The binder covers a patch of the ribosome maturation factor RimM from Rickettsiales, where strands and loops present aromatic and aliphatic side chains, exposed backbone and scattered charges. It is a 71-residue minibinder of three helices, with the second lying across the patch. Every structure and outcome described here is computed, and none is measured.

Target sequence: MSQDNNLILVGVISGAHGIKGDVLIRSFTKPFSNIFSLNITDIEGNKLKIKKITEKKQGTIISRIESCINRNQAESLKGTSLYCHKENMPKLDDDEYYYNDLKNIPIFNEEGQKIAIVLGIVNFGAGDIVDIKFDNNKEEMLPFTKQFFPKIEKDYIVLANSYLSMIK

Starting binder: DALEELNRQFEAAFSYLEENDISEKAELIFDQAQYLLMAYRRRVAAGKENDPRNRRLAEKIRELFEEFFSQ

Predicted structure:
Amino acid sequence: MSQDNNLILVGVISGAHGIKGDVLIRSFTKPFSNIFSLNITDIEGNKLKIKKITEKKQGTIISRIESCINRNQAESLKGTSLYCHKENMPKLDDDEYYYNDLKNIPIFNEEGQKIAIVLGIVNFGAGDIVDIKFDNNKEEMLPFTKQFFPKIEKDYIVLANSYLSMIK
Amino acid sequence: DALEELNRQFEAAFSYLEENDISEKAELIFDQAQYLLMAYRRRVAAGKENDPRNRRLAEKIRELFEEFFSQ
């Protein structure tokens, strides 16, 4: 029997937090807190009611599961993948579009050296993605986020050295 | 089905990340792929899976997972 491909993976329980049964959830939605507005199930279709307590870094969120009241229960849930049914995903509010006026804008490293140009920026309904072309002609698709682009100005943008150091 | 393939690649990469220490490079590749895959999933849910831009997105995500596993 083929797997039901109507489930969209939107997060995972990555561990327990504290003694009251709170969990750490790593959210895969954009923004990360959108996972709490979704109807969540596990892979078997069992519904989970989750509530946000505190956002941490990199999409990890301290969360409460309604039926999970102690640490032992929370620890047993580690590794549980969280899904939303395809037809229950929020509808896209924004149309897909290109930022044409940003095409060919120079991209600098944090030291002020030009290293690439913008080929285009596209909103895909989950956030923006930037197509770039390095001076060596290599092309990349990167999230248009502060993590990758710490500075954005009218006539140039800056690409993070943290990314640049990883690709060399 | 491209979505099923990409989801399987993601689950394999995520399982590997959960069970192993990975480099900062591998983590960044995974974060990039995860972001792009969420965009891809939303576009499939919106009925746009056959759009050429969705095909380009799928190809890039595939490349990122291949790079992740070649670390």
């Amino acid at each position: 029997m083929s797997q039901d491909n109507n489930l969209i993976l939107v997060g995972v329980i990555s561990g327990a937090h504290g003694i009251k049964g709170d969990v750490l959830i790593r959210s895969f939605t954009k923004p990360f807190s959108n996972i709490f507005s979704l109807n969540i199930t596990d892979i078997e279709g069992n519904k989970l009611k989750i509530k946000k307590i505190t956002e941490k870094k990199q999409g990890t969120i301290i969360s409460r599961i309604e039926s999970c009241i102690n640490r032992n229960q929370a620890e047993s849930l580690k590794g549980t993948s969280l899904y939303c049914h395809k037809e229950n995903m929020p509808k896209l509010d924004d149309d897909e579009y290109y930022y044409n006026d940003l095409k060919n804008i120079p991209i600098f490293n944090e030291e002020g050296q030009k290293i690439a140009i913008v080929l285009g920026i596209v909103n895909f309904g989950a956030g923006d993605i930037v197509d770039i072309k390095f001076d060596n002609n290599k092309e990349e698709m990167l999230p248009f986020t502060k993590q990758f682009f710490p500075k954005i100005e009218k006539d140039y943008i800056v690409l993070a050295n943290s990314y640049l150091s990883m690709i060399k | 089905d491209a979505l099923e393939e990409l989801n399987r690649q993601f689950e394999a990469a995520f399982s590997y990340l959960e069970e192993n220490d990975i480099s900062e490079k591998a983590e960044l590749i995974f974060d990039q792929a995860q972001y792009l895959l969420m965009a891809y999933r939303r576009r499939v849910a919106a009925g746009k899976e056959n759009d050429p831009r969705n095909r380009r997105l799928a190809e890039k995500i595939r490349e990122l997972f291949e790079e992740f596993f070649s670390q």

Each mutant is built on the incumbent, the best design so far, and compared with it. Changes are always in the binder.

Asp51→Ser, in the loop before helix 3, is predicted to be neutral. The aspartate sits near the like charge of target Glu96, while serine has no lasting contact. Any relief from repulsion may be offset elsewhere, as binder Arg56 loses its salt bridge to target Asp131. The starting design stays.

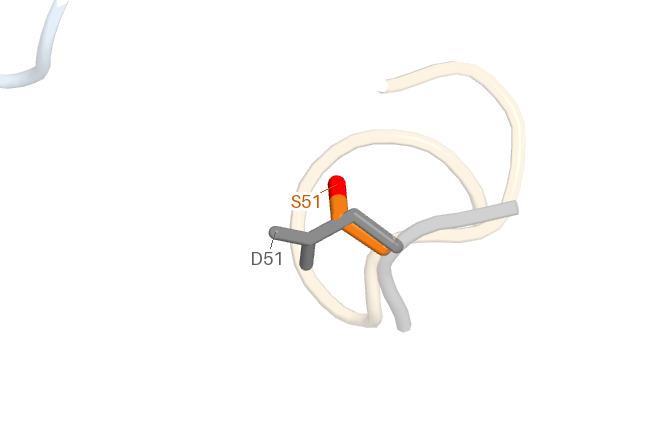
Asp51→Ser, with the old binder laid onto the new pose and no target residue near enough to draw; close-ups show old side chains gray, new ones orange and target residues blue. Dashes in these pictures mark polar contacts in a single prediction; only those that persist from model to model count as bonds in the text.

Leu28→Val and Tyr35→Arg in helix 2, with Lys48→Ile in the following loop, are expected to hurt. Leu28 rests against target Phe148, Tyr163 and Met166, while Tyr35 lies among target Lys30, Ile129, Pro143 and Thr145. Lys48 has no regular partner. The mutant cannot be placed reliably, and although the helix changes are the natural suspects, neither is isolated.

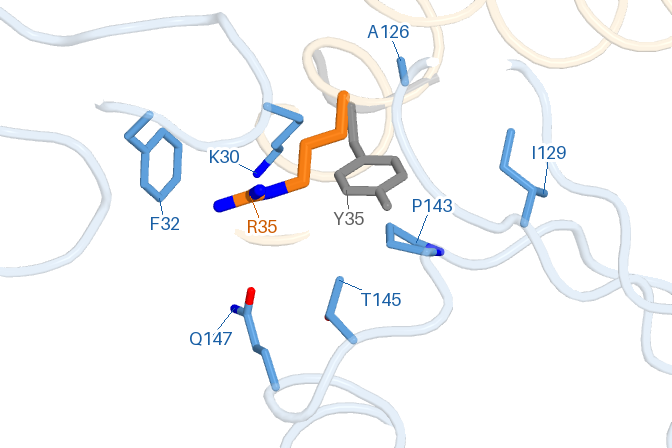
Tyr35→Arg, laid onto the earlier pose, with target Lys30, Ile129, Pro143 and Thr145.

With Arg42→Gln in helix 2, predicted affinity falls sharply. Arginine runs along target Leu92, Gly125 and Ala126 and hydrogen-bonds to the Gly125 backbone. The mutant has no dependable pose, perhaps because the shorter, uncharged glutamine cannot both cover this loop and reach its backbone.

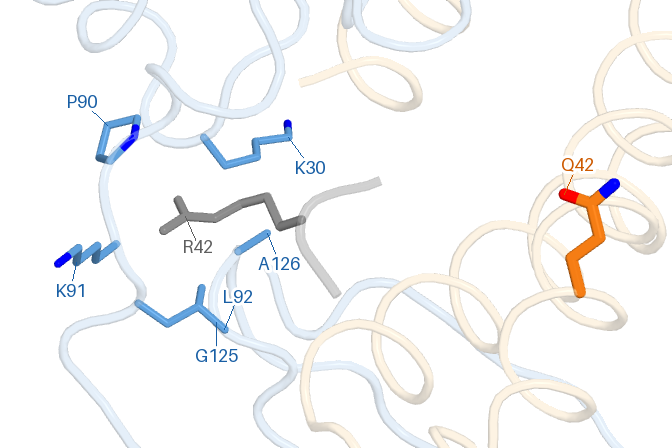
Arg42→Gln, laid onto the earlier pose, with target Pro90, Leu92, Gly125 and Ala126.

Glu4→Ala, early in helix 1, leaves predicted affinity essentially unchanged. Glutamate touches target Asn5 and alanine has no partner, so this peripheral contact appears to be worth little. The change is not kept.

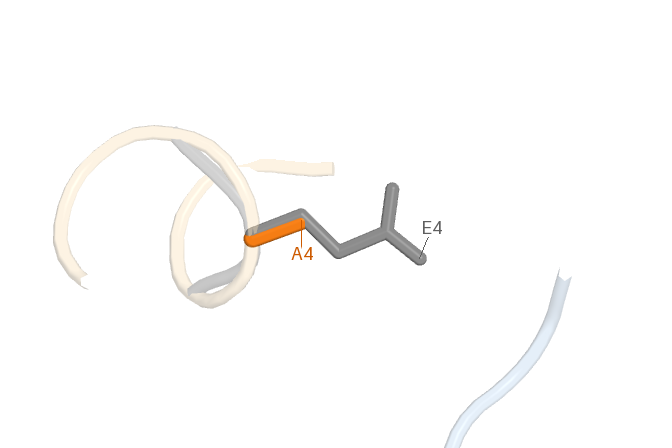
Glu4→Ala, with the old binder laid onto the new pose and no target residue in range.

Glu24→Leu in helix 2 is predicted to be strongly deleterious. Glutamate only grazes target Met166, yet with leucine the binder's placement becomes uncertain. So slight a contact does not explain the loss.

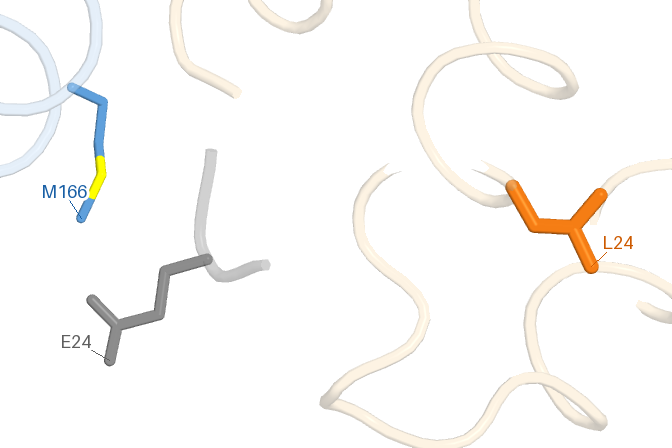
Glu24→Leu, laid onto the earlier pose, beside target Met166.

Met38→Ser and Arg43→Leu in helix 2, together with Asp51→Ser, are predicted to stabilize the complex. Methionine leans on target Phe28, which serine only brushes. Leucine gives up arginine's salt bridge to target Glu96 but stays against target Phe124, a suitable partner for a nonpolar side chain. Binder Arg53 gains a salt bridge to target Asp131. Ser51 makes no difference when tried alone, which points toward the helix changes without separating them. All three enter the new incumbent.

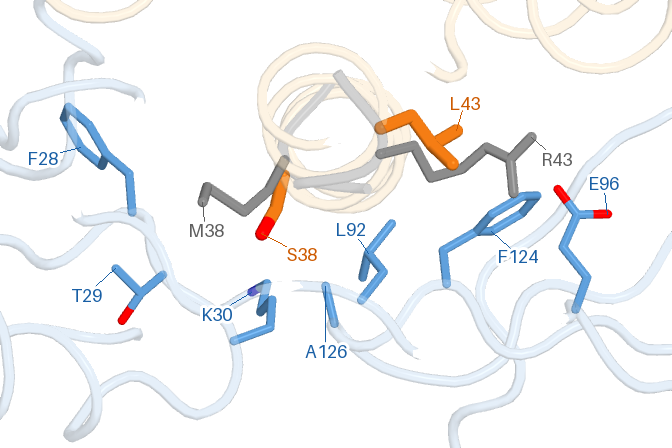
Met38→Ser and Arg43→Leu, with target Phe28, Lys30, Glu96 and Phe124.

Predicted affinity falls with Gln32→Asn in helix 2. Both amides touch target Pro143 and Phe148, but only glutamine hydrogen-bonds to the backbone of target Met141. One methylene shorter, asparagine probably cannot reach.

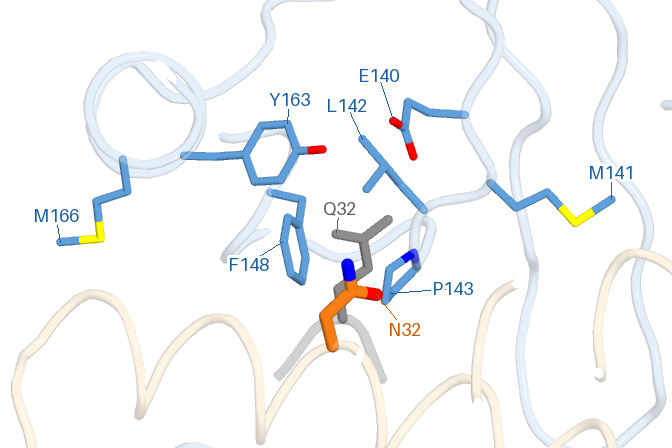
Gln32→Asn, with target Met141, Pro143 and Phe148.

Arg56→Tyr in helix 3 is expected to hurt. In this incumbent the arginine lies against target Met141, and tyrosine does the same. The contacts offer no clear reason, though a rigid ring may be harder to accommodate.

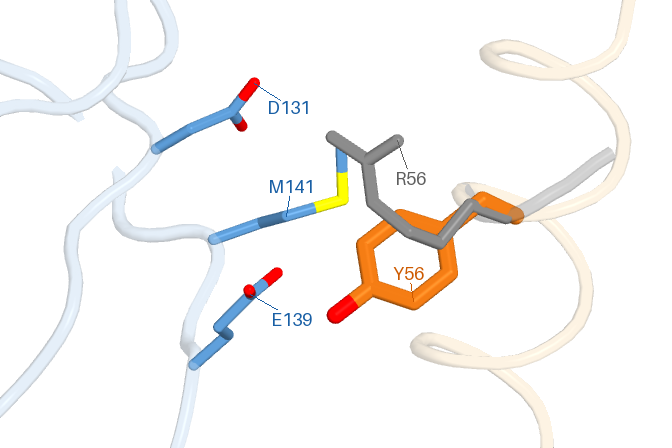
Arg56→Tyr, with target Asp131, Glu139 and Met141.

Arg56→Ala is predicted to be beneficial. Alanine all but withdraws from target Met141, and binder Lys60 now settles against that methionine. Taken with the tyrosine result, this suggests that bulk at position 56 obstructs a better fit of helix 3. Ala56 joins the incumbent.

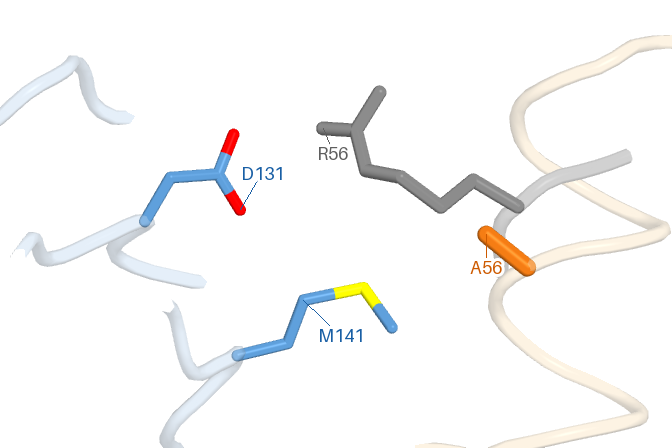
Arg56→Ala, with target Asp131 and Met141.

Phe14→Tyr in helix 1 is predicted to destabilize the complex. Phenylalanine lies against target Arg26 and Phe28, whereas tyrosine keeps Arg26 but trades Phe28 for Val12. The added hydroxyl may displace the ring from a favorable aromatic pairing.

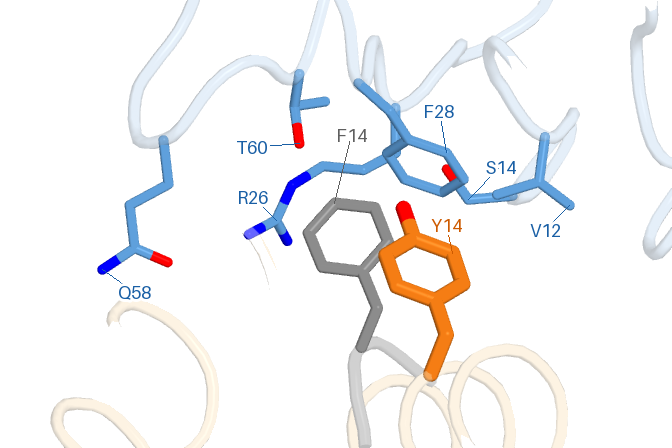
Phe14→Tyr, with target Val12, Ser14, Arg26 and Phe28.

Glu49→Ile, in the loop after helix 2, makes predicted affinity fall steeply. Neither side chain holds a target contact, so the effect is presumably indirect. Binder Leu36 leaves target Met141, and binder Ser38 loses a hydrogen bond that it makes to the target Phe28 backbone in this incumbent. A β-branched residue might alter the loop and hence the seating of the helices.

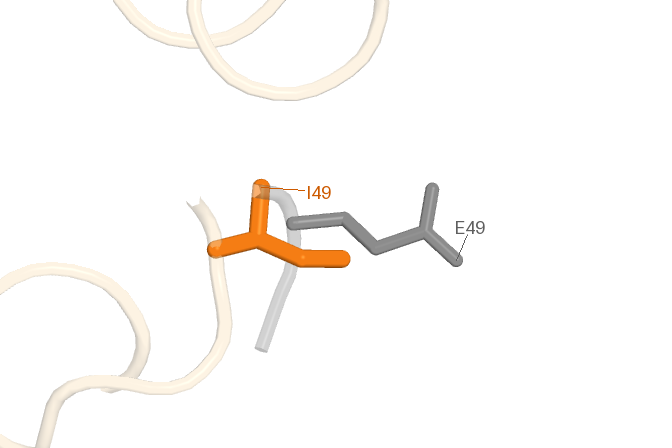
Glu49→Ile, with the old binder laid onto the new pose and no target residue nearby.

Glu4→Tyr and Phe14→Gln in helix 1, combined with Tyr35→Ser in helix 2, are predicted to be deleterious. Position 4 loses a contact with target Gln3, and Gln14 keeps target Arg26 but loses Phe28. Tyr35 spans target Lys30, Gly127 to Ile129, Pro143 and Thr145 and hydrogen-bonds to the Asp128 backbone, whereas serine reaches only Pro143. Losing the two rings is a plausible cause, but the blame cannot be divided.

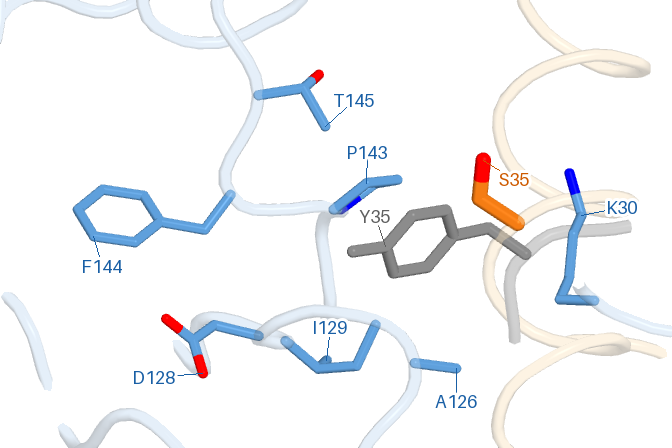
Tyr35→Ser, with target Lys30, Asp128, Ile129, Pro143 and Thr145.

Gln34→Met, Tyr35→Arg and Arg42→His, all in helix 2, are expected to hurt badly. The pose shifts, and Met34 meets target Leu9 and Phe28 where glutamine made only glancing contact. Arg35 hydrogen-bonds to the target Phe28 backbone but abandons Gly127 to Ile129. His42 still touches target Gly125 but loses both its backbone hydrogen bond and the Leu92 contact. Together the changes seem to loosen the hold on the target loop around Gly125.

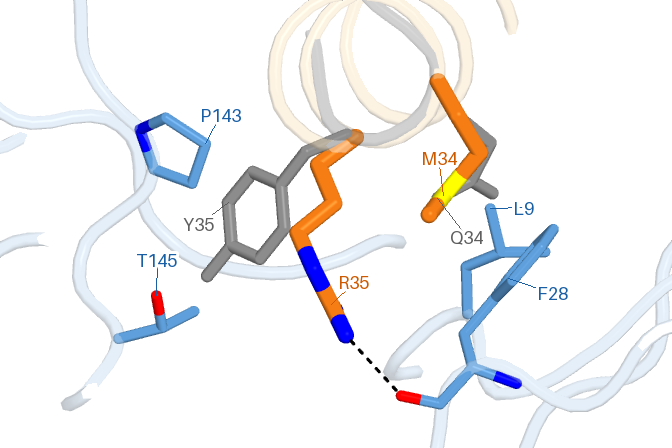
Tyr35→Arg and Gln34→Met, with the old binder laid onto the new pose, beside target Leu9, Phe28, Pro143 and Thr145.

When Asn7→His and Glu11→Gln in helix 1 accompany Ala56→Ile in helix 3, predicted affinity falls. Positions 7 and 11 have no persistent target contact before or after. Isoleucine puts bulk back against target Met141, consistent with a preference for a small residue there, although this mutant does not isolate it.

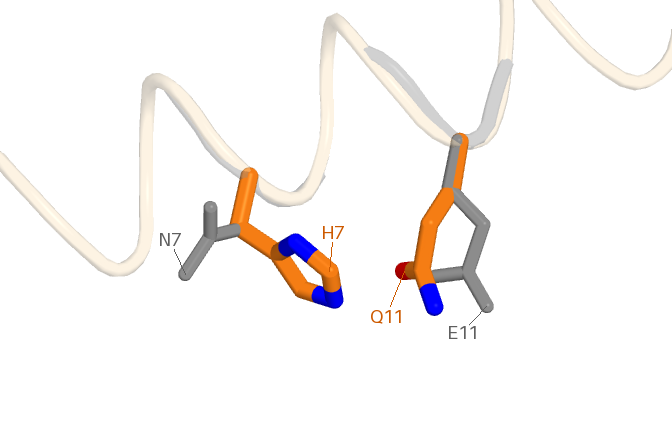
Asn7→His and Glu11→Gln, with the old binder laid onto the new pose and no target residue close enough to show.

Leu43→Arg, restoring the starting residue in helix 2, is predicted to destabilize the complex severely. Both side chains touch target Phe124, but arginine does not recover its salt bridge to target Glu96. An unpaired charge beside an aromatic ring probably suits the site less than leucine. This isolates position 43 and suggests that leucine contributes to the earlier three-change gain.

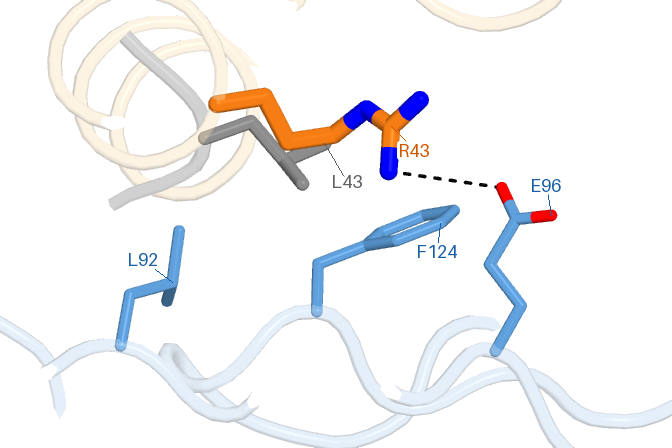
Leu43→Arg, with target Leu92, Glu96 and Phe124.

Arg53→Tyr in helix 3 is expected to hurt. Arginine lies on target Phe124 and forms a salt bridge with Asp131. Tyrosine adds contacts with target Val122 and Met141 but offers Asp131 only a hydrogen bond, while binder Ser38 and Arg42 lose their bonds to the target Phe28 and Gly125 backbones. The extra nonpolar contact apparently does not repay these losses.

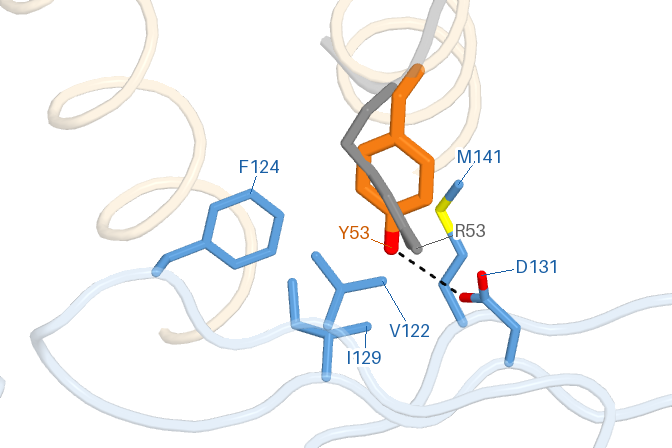
Arg53→Tyr, with the old binder laid onto the new pose, among target Val122, Phe124, Asp131 and Met141.

Phe14→Trp, Lys25→Glu and Arg53→Lys, one in each helix, bring a large fall in predicted affinity. Tryptophan, like tyrosine, exchanges target Phe28 for Val12, and position 25 stays against target Met166 despite its reversed charge. Lys53 keeps the positive charge but loses target Phe124 and the Asp131 salt bridge. Any of the three could contribute.

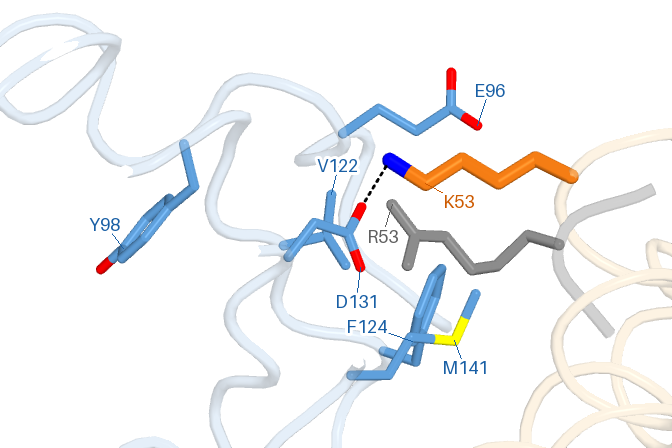
Arg53→Lys, with target Glu96, Val122, Phe124 and Asp131.

With Gln32→His in helix 2, predicted affinity rises. Histidine keeps glutamine's hydrogen bond to the target Met141 backbone and its contacts with Pro143 and Phe148. Since the partners are the same, the gain may come from a flat, less flexible ring that fits them better while supplying the bond that asparagine misses. His32 is carried forward.

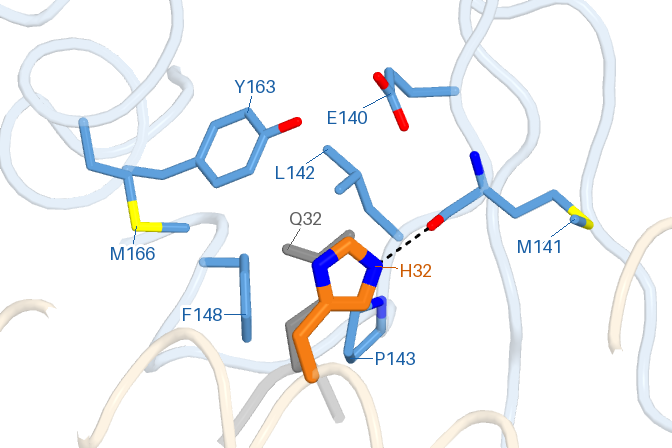
Gln32→His, with target Met141, Pro143 and Phe148.

Phe10→Tyr in helix 1 is predicted to be strongly deleterious. Phenylalanine nestles against target Leu9 and Phe28, and the mutant yields no trustworthy pose. A hydroxyl may be costly to bury against these nonpolar residues.

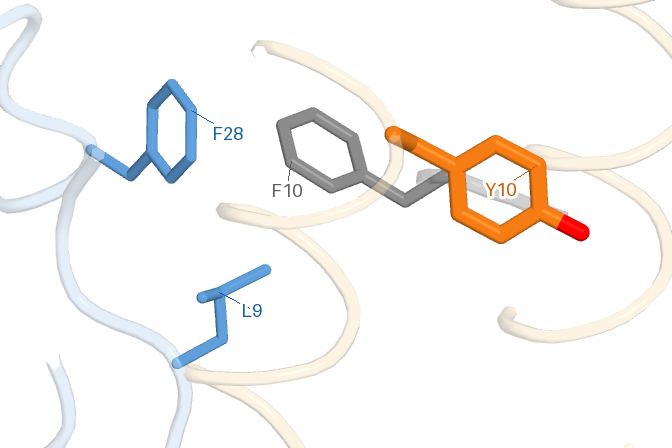
Phe10→Tyr, laid onto the earlier pose, with target Leu9 and Phe28.

The best design overall carries Gln32→His, Met38→Ser, Arg43→Leu, Asp51→Ser and Arg56→Ala. Its interface is modelled with confidence, and its predicted affinity is far above that of the start.

Final binder: DALEELNRQFEAAFSYLEENDISEKAELIFDHAQYLLSAYRRLVAAGKENSPRNRALAEKIRELFEEFFSQ

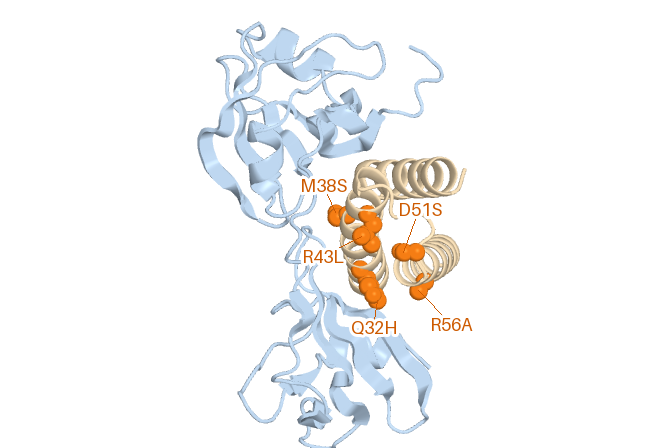
The final complex, with the target pale blue, the binder pale orange and side chains that differ from the start as orange spheres.

Against this target, the predictions favor nonpolar contact on the exposed rings. Binder positions 10 and 14 do best with phenylalanine against target Phe28, and position 43 with leucine against target Phe124. Binder Tyr35 and Leu28 also make broad contacts, around target Pro143 and Phe148 respectively, and seem worth keeping, though they are changed only in combinations.

The favored polar residues have the reach and shape to meet particular partners: binder His32 to the target Met141 backbone, Arg42 to the Gly125 backbone, and Arg53 to Asp131 while lying on Phe124. Position 56 does best small, and binder Ser38 can bond to the target Phe28 backbone, although its own contribution is untested.

The predictions argue against hydroxyls on the helix 1 rings, shorter amides at 32 and 42, arginine at 43 and bulk at 56. They also disfavor the hydrophobic replacements tried for binder Glu24 and Glu49, so a residue with little target contact is not necessarily free to change.